The target is the head-tail connector protein from Andreprevotia chitinilytica.

Target sequence: MLECLTPASEALLTLAEARLQCRIDDDDKVQDTLLQILIAAALTQAEAITDRPLLPQTWGYSAEAFPAGDIRLKPDVTAVASVRYTDAAGNAQILPSTAYRIVERRFLRPTTGWPDGTQAAVEFDCGCFTAATLSPALKAWAQVFVATLFANREAINPGVLTELPRTYVDGLLDYLRLGEVG

Starting binder sequence: SDEKIKKYKELIKENGGEEHLDIFEEVIKELEKKEDIIEAVKKFLYKIAESGLDKKLFIFQSLISADIVEEFQQ

A model of the two together, with the target as the first chain:
């Protein structure tokens, strides 16, 4: 099982960028909480569309036992914080970092095989960009996404939501899905 | 408020999201703790995305969450 432990603290847009896109004055902070949620929703949707963690975040893998071979994690792994398990005597153990390595930025491979044990747990960091390295296409997509939802924010009514331009929004990310941005 | 939460549960049901009401109720419980509200919403959004909720319902629930968060920050 994979679970998000710490969501990204970086964002596809700053609050200032979101205010500008939504035509909100820089000194008008009344909508900041709404904008933060819309920016977070933009990231989550972009990650669902591209199938990649786009900004630095921390995830946990857990299983009742280690698999026979490599552990499949999220793509774009940047670090492994820990590998833990319960040994046969019932004691909590932490593997040294020399006992494993990341392969293809996604698979956790044991050096000499996984130990016998239960409650295997891996904590790891992932993310293919930082806020400073975001592609222009991804930022443009996020600007459209946030501005569109903001413009329709008072229409929390199913009938109005059918007016959102689905094809336009999804198409902006197609290049990212194909891995054409390197 | 309880009335706004009840209204939003009905809207979720009416829009084919009835099977995801458990996730919505989880986020309400996390917001009631009044800890890191933005982080709680971010984790909730991941749960919605992982549940296979279609894009329209994801957007709809995101807007509902924003409205409720503003109320809890009062």
């Amino acid at each position: 099982m994979l679970e998000c432990l710490t969501p990204a603290s970086e964002a596809l847009l700053t609050l200032a960028e979101a205010r500008l896109q939504c035509r909100i004055d820089d000194d008008d902070k009344v909508q900041d909480t709404l904008l933060q949620i819309l920016i977070a929703a933009a990231l989550t949707q972009a990650e669902a569309i591209t199938d990649r963690p786009l900004l630095p975040q921390t995830w946990g893998y857990s299983a009742e036992a280690f698999p026979a071979g490599d552990i499949r994690l999220k793509p774009d792994v940047t670090a492994v914080a820990s590998v833990r398990y319960t040994d046969a005597a019932g004691n909590a153990q932490i593997l040294p970092s020399t006992a494993y390595r990341i392969v293809e930025r996604r698979f956790l491979r044991p050096t000499t095989g996984w130990p016998d044990g239960t409650q295997a747990a891996v904590e790891f960091d992932c993310g293919c960009f930082t806020a400073a390295t975001l592609s222009p296409a991804l930022k443009a997509w996020a600007q459209v996404f946030v501005a569109t939802l903001f413009a329709n924010r008072e229409a929390i009514n199913p009938g109005v939501l059918t007016e959102l331009p689905r094809t336009y929004v999804d198409g902006l990310l197609d290049y990212l899905r194909l891995g054409e941005v390197g | 408020s309880d009335e706004k939460i009840k209204k939003y549960k009905e809207l979720i049901k009416e829009n084919g999201g009835e099977e995801h009401l458990d996730i919505f109720e989880e986020v309400i419980k996390e917001l009631e703790k009044k800890e890191d509200i933005i982080e709680a919403v971010k984790k909730f959004l991941y749960k919605i995305a992982e549940s296979g909720l279609d894009k329209k319902l994801f957007i709809f629930q995101s807007l509902i969450s924003a409205d409720i968060v503003e109320e809890f920050q009062q």

Every structure and every effect on binding here was computed from a predicted interface, and none was measured.

The first candidate carried Ile38→Ala/Glu39→Lys in the binder's third helix. Ile38 had grazed the target's Thr33, Gln36 and Ile37, while Glu39 rested on its Pro7. With the binder modified this way, predicted affinity fell sharply. No reliable bound arrangement emerged, so the lost bulk and the reversed charge could not be judged separately.

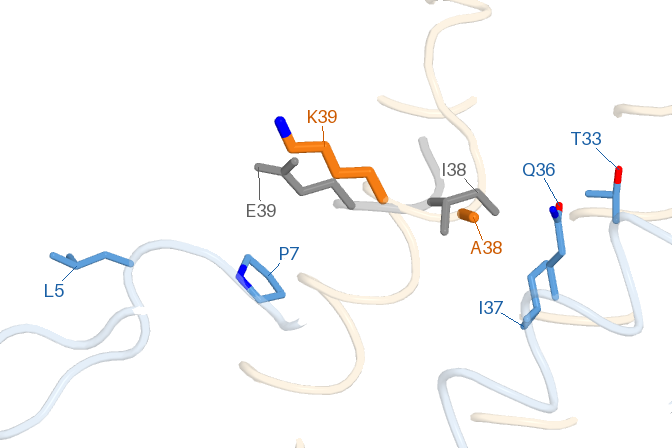
Ile38→Ala/Glu39→Lys near the target's Pro7, Thr33 and Ile37, with old side chains gray, new ones orange and target residues blue. Dashes in these pictures mark polar contacts in a single prediction; a bond that most other predictions lack is treated as absent in the text.

Next came Lys55→Ser/Ile59→Val/Ala66→Leu, all in helix 4. On the target, Lys55 had formed a salt bridge with Asp170, Ile59 had met Phe145, Leu149 and Leu164, and Ala66 had touched Leu34 and Ile37. In this variant, the predicted interaction was weakened. Its placement was uncertain, though serine could not have kept the salt bridge, and valine may have underfilled the hydrophobic patch.

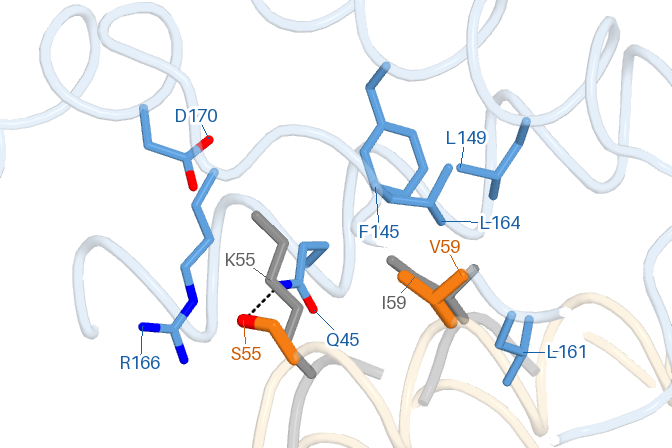
Ile59→Val/Lys55→Ser with the target's Phe145, Leu149, Leu164 and Asp170.

Val41→Phe/Lys43→Asp/Asp67→Trp touched both helices. Val41 had leaned on the target's Ile37, Lys43 had hydrogen-bonded to its Leu5 backbone and lain along Leu5 and Pro7, and Asp67 had brushed its Ile156. This candidate was predicted to be a much weaker binder, with no dependable position on the target. Two new aromatic rings may have crowded the interface, and aspartate could not donate lysine's hydrogen bond.

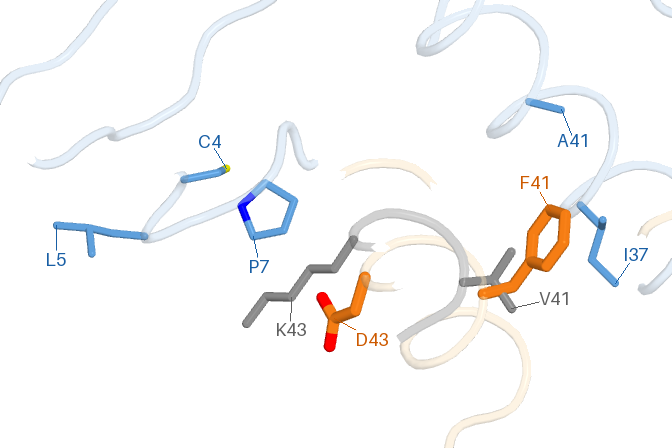
Lys43→Asp/Val41→Phe beside the target's Leu5, Pro7 and Ile37.

Leu53→Pro/Lys55→Pro changed a loop residue with no lasting target contact, along with the lysine paired with the target's Asp170. What this did to predicted binding was weaken it. Pro53 made no stable contact either, and Pro55 only skimmed the target's Gln45. The missing salt bridge, or a stiffer backbone leading into helix 4, could have been responsible.

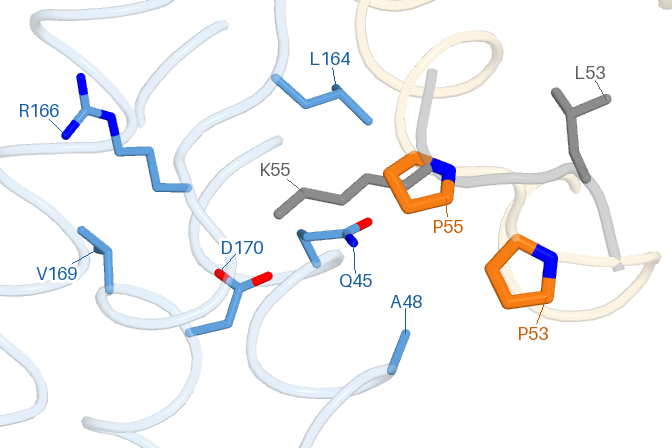
Lys55→Pro/Leu53→Pro near the target's Gln45 and Asp170.

Lys55→Ser then changed that salt-bridging residue alone. With it, the modelled association seemed to deteriorate, and the starting design remained the current lead. Ser55 hydrogen-bonded to the target's Gln45, but the binder's Tyr46 and Lys56 lost their packing on the target's Thr44 and Leu161, respectively. In this setting, one neutral hydrogen bond apparently did not repay those losses and the salt bridge.

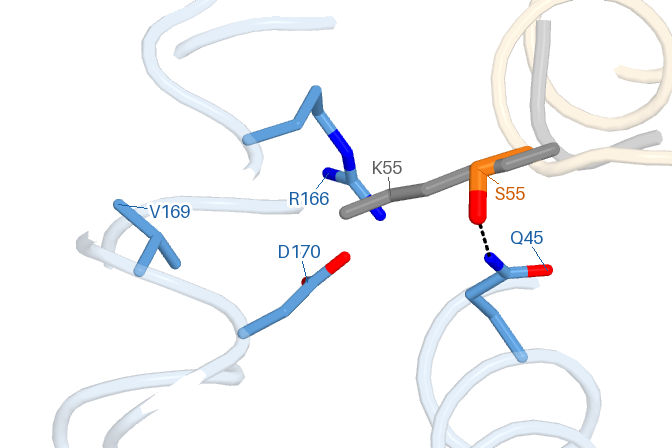
Lys55→Ser with the target's Gln45 and Asp170.

Phe60→Met replaced a helix 4 ring that had lain against the target's Ile156, Pro158 and Leu161. Through this mutation, predicted affinity rose, and the candidate became the current lead. Met60 kept Ile156 and Pro158 while giving up Leu161, and the binder's Leu11 now reached Ile156 too. A slimmer, flexible side chain may have let helix 1 settle closer to the target.

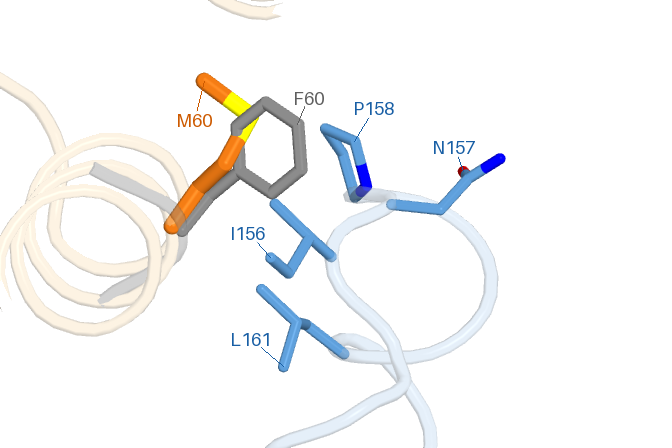
Phe60→Met against the target's Ile156, Pro158 and Leu161.

Lys55→Ser/Ile59→His was built on that design, where Lys55 still paired with the target's Asp170 and Ile59 touched its Leu149 and Leu161. In this variant, the predicted interaction was strengthened, and both mutations were carried forward. Both new residues hydrogen-bonded to the target's Gln45. His59 also bonded to the backbone of the target's Thr162 and packed against its Phe145, Leu149 and Leu164. A ring that can both pack and hydrogen-bond plausibly suited this partly polar site. Serine alone had fared worse earlier, which pointed toward histidine, although histidine was never tried alone.

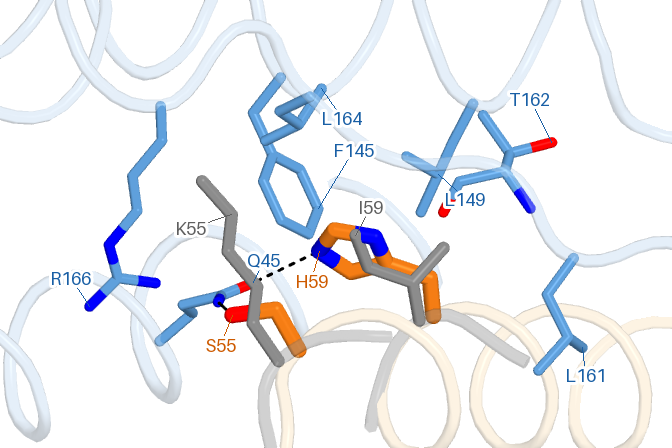
Ile59→His/Lys55→Ser among the target's Gln45, Phe145, Leu149, Thr162 and Leu164.

Lys43→Leu altered the helix 3 residue that bonded to the target's Leu5 backbone and lay along Leu5 and Pro7. As a variant of the current lead, it was predicted to be a weaker binder. Leu43 touched the target's Cys4 and Pro7 but offered no hydrogen bond. Like the earlier aspartate, it lacked the long, donor-tipped side chain that this strand edge seemed to favor.

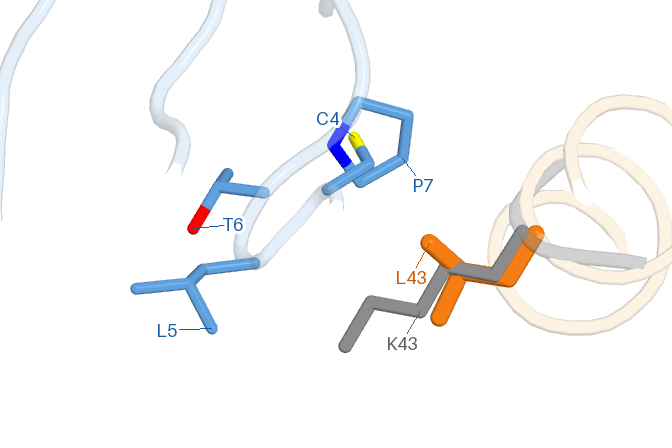
Lys43→Leu beside the target's Cys4, Leu5 and Pro7.

Tyr8→His/Gln73→Glu changed opposite ends of the binder, where Tyr8 had covered the target's Ile156 and Gln73 had hydrogen-bonded to its Thr33. The predicted effect was to weaken binding. Glu73 kept the bond and packed on Thr33, whereas His8 scarcely reached Ile156. The smaller ring was the likelier cause, though the added charge could not be excluded.

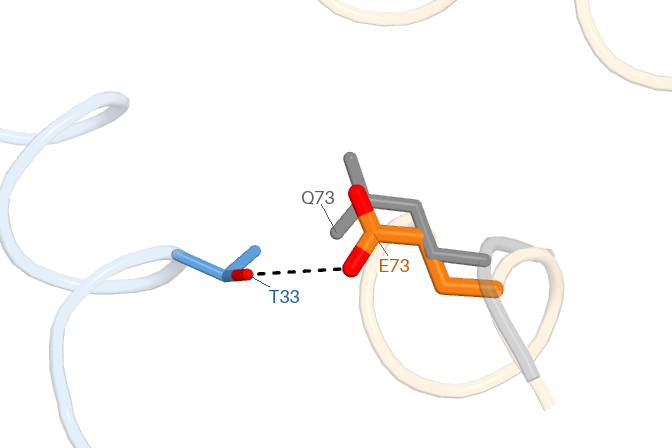
Gln73→Glu next to the target's Thr33.

Tyr8→Met/Val41→Ile/Gln73→Asp revisited those two positions and the valine resting on the target's Ile37. With these mutations, the modelled association seemed to deteriorate badly. The binder could not be placed reliably, so no contacts were available to explain the drop or divide it among the three.

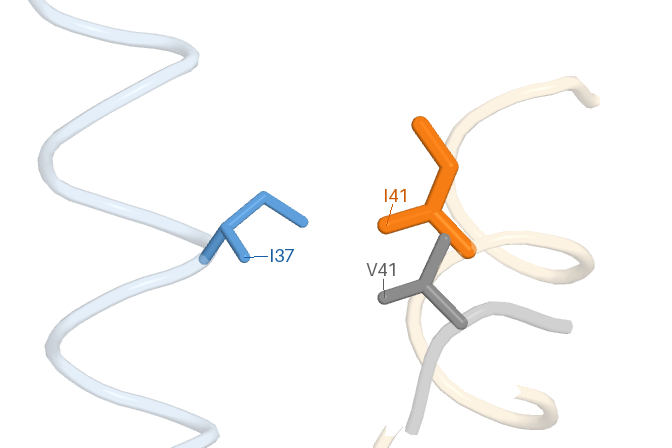
Val41→Ile beside the target's Ile37, with the variant laid onto the earlier design's pose.

Then came Leu45→Asn/Ser55→Tyr/His59→Asn. Leu45 had sat on the target's Ala40, Ala41 and Thr44, Ser55 had bonded to its Gln45, and His59 had combined packing with bonds to Gln45 and Thr162. Through these changes, predicted affinity fell. Tyr55 found the target's Gln45, Ile49 and Arg166, but Asn45 kept only Thr44, and Asn59 kept only Leu149 and Leu164. The binder's Lys43 and Tyr46 also lost some packing. Small polar amides probably covered these largely nonpolar surfaces poorly.

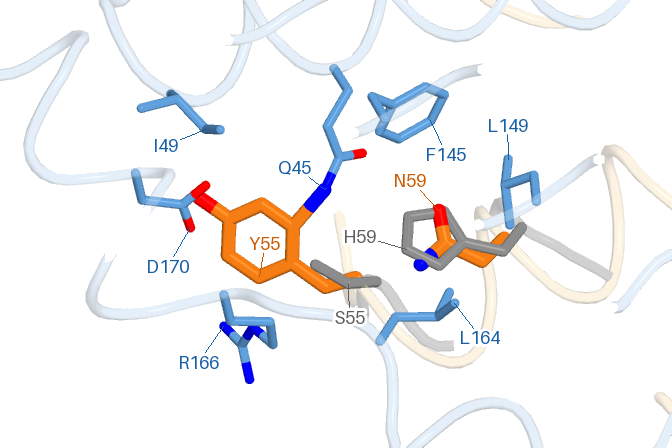
His59→Asn/Ser55→Tyr with the target's Gln45, Ile49, Leu149, Leu164 and Arg166.

Leu45→Ile exchanged the helix 3 residue over the target's Ala40, Ala41 and Thr44 for its isomer. In this variant, the predicted interaction was greatly weakened, and no trustworthy complex emerged. Isoleucine is just as hydrophobic but branches closer to the backbone, so shape probably mattered against these small target side chains. Together with the asparagine result, this suggested a need for both leucine's shape and its nonpolar surface.

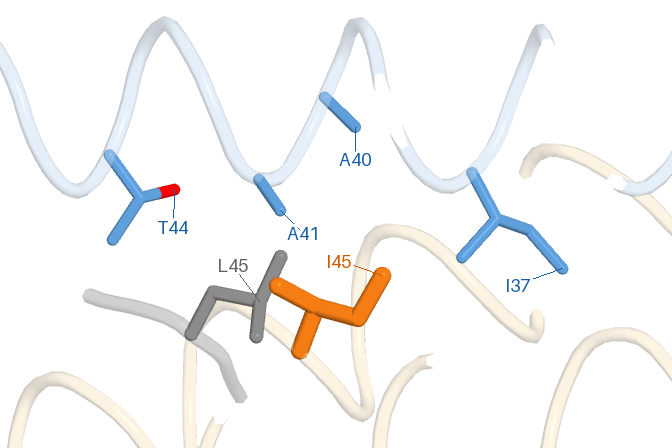
Leu45→Ile facing the target's Ala40, Ala41 and Thr44.

In Leu11→Met/Glu50→Lys, the original leucine had touched the target's Ile156, and the glutamate had grazed its Leu2 and Trp59. This candidate was predicted to bind more weakly than the current lead. Met11 extended to the target's Asn157 and Pro158, and Lys50 bonded to its Leu2 backbone. However, the binder's Lys43 lost its hold on the target's Leu5, and Tyr46 left the target's Thr44. Gains at the edges may have come at the cost of unseating helix 3.

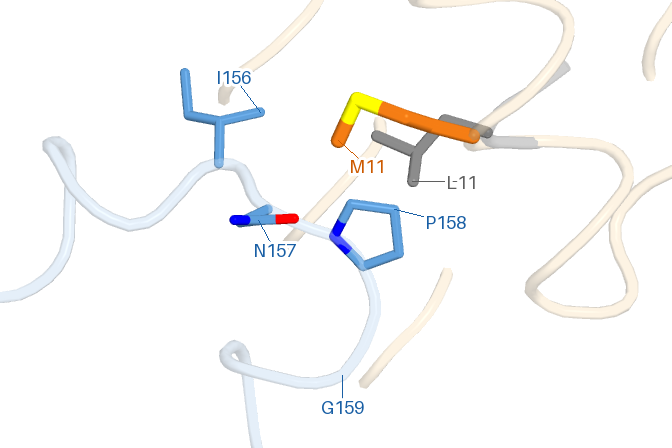
Leu11→Met along the target's Ile156, Asn157 and Pro158.

Asn15→Glu/Ala49→Met/Leu53→Val involved a helix 1 residue on the target's Leu161, a helix 3 alanine just reaching its Thr44, and the loop residue with no lasting contact. What these mutations did to predicted binding was strengthen it, and all three entered the current lead. Glu15 stayed on Leu161, Val53 remained uninvolved, and Ser55 lost its bond to the target's Gln45. Met49 spread across the target's Thr44, Gln45 and Ala48. Filling that space was the likeliest benefit, though no candidate isolated it.

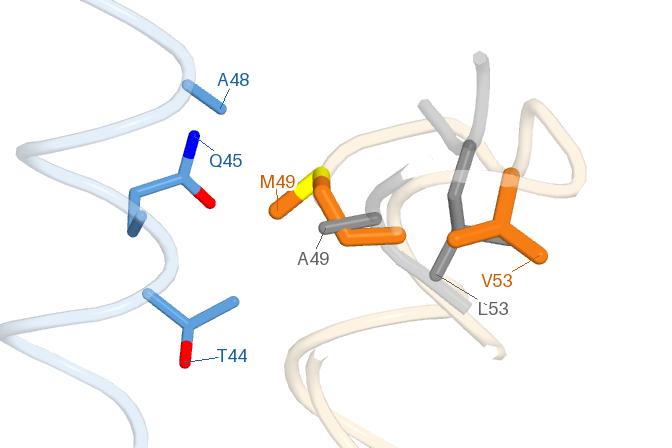
Ala49→Met/Leu53→Val near the target's Thr44, Gln45 and Ala48.

Val41→Ala/Glu50→Gln changed helix 3 residues lying on the target's Ile37 and Trp59, respectively. With this pair, the modelled association seemed to hold, and the current lead was kept. Ala41 nearly lost contact with Ile37, while Gln50 kept Trp59 and added a hydrogen bond to the target's Leu2 backbone. The two effects may have cancelled, or both may have been small.

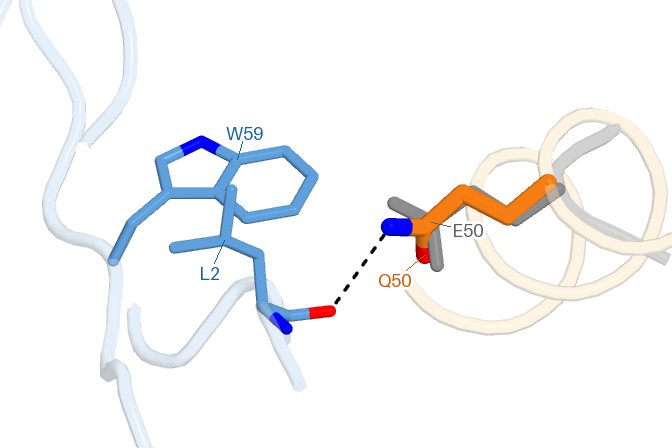
Glu50→Gln with the target's Leu2 and Trp59.

The best design overall carried Asn15→Glu/Ala49→Met/Leu53→Val/Lys55→Ser/Ile59→His/Phe60→Met. It had a confidently modelled interface and was predicted to bind far better than the starting design.

Final binder sequence: SDEKIKKYKELIKEEGGEEHLDIFEEVIKELEKKEDIIEAVKKFLYKIMESGVDSKLFHMQSLISADIVEEFQQ

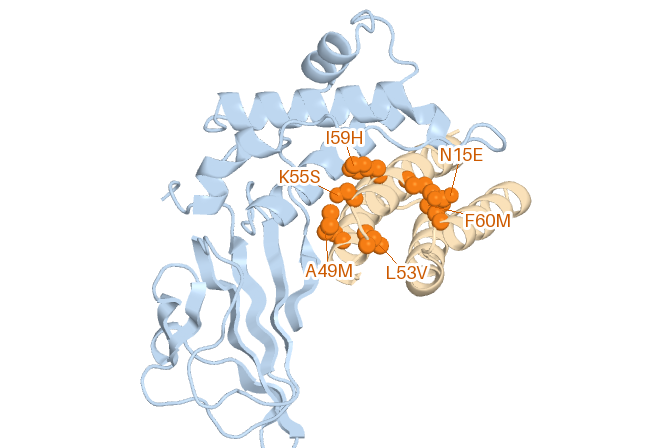
The final complex, with the target pale blue, the binder pale orange and side chains that differ from the start as orange spheres.

For this target, the predictions favored a closely fitted helix 3. They preferred leucine at binder position 45, over the target's Ala40, Ala41 and Thr44, and a long hydrogen-bond donor at 43 for the target's Leu5 backbone. The best design also had a long nonpolar side chain at 49. The binder's Lys42 and Tyr46 were never varied but made extensive contacts, Lys42 around the target's Pro7 and Ala8, and Tyr46 with its Cys4, Thr44, Glu47, Gln57 and Trp59.

In helix 4, the predictions favored histidine at 59 against the target's Phe145, Leu149 and Leu164, accompanied by serine at 55. They also preferred methionine to phenylalanine at 60. The hydrogen bonds of His59 and the contacts of Met60 were not evident in the final model, so overall fit may have mattered more than any one of them. The binder's Tyr8, Leu11, Leu63 and Ile64 gave the target's Ile156 a hydrophobic cover, while Phe58, Ala66 and Gln73 followed the target helix from Thr44 back to Thr33.

The predictions argued against isoleucine at 45, leucine at 43, and giving up the Lys55 salt bridge with no accompanying change. Less directly, since these came in combinations, they disfavored smaller residues at 8 and 59, bulkier ones at 41, prolines at the entry to helix 4, and peripheral contacts gained while helix 3 lost its own.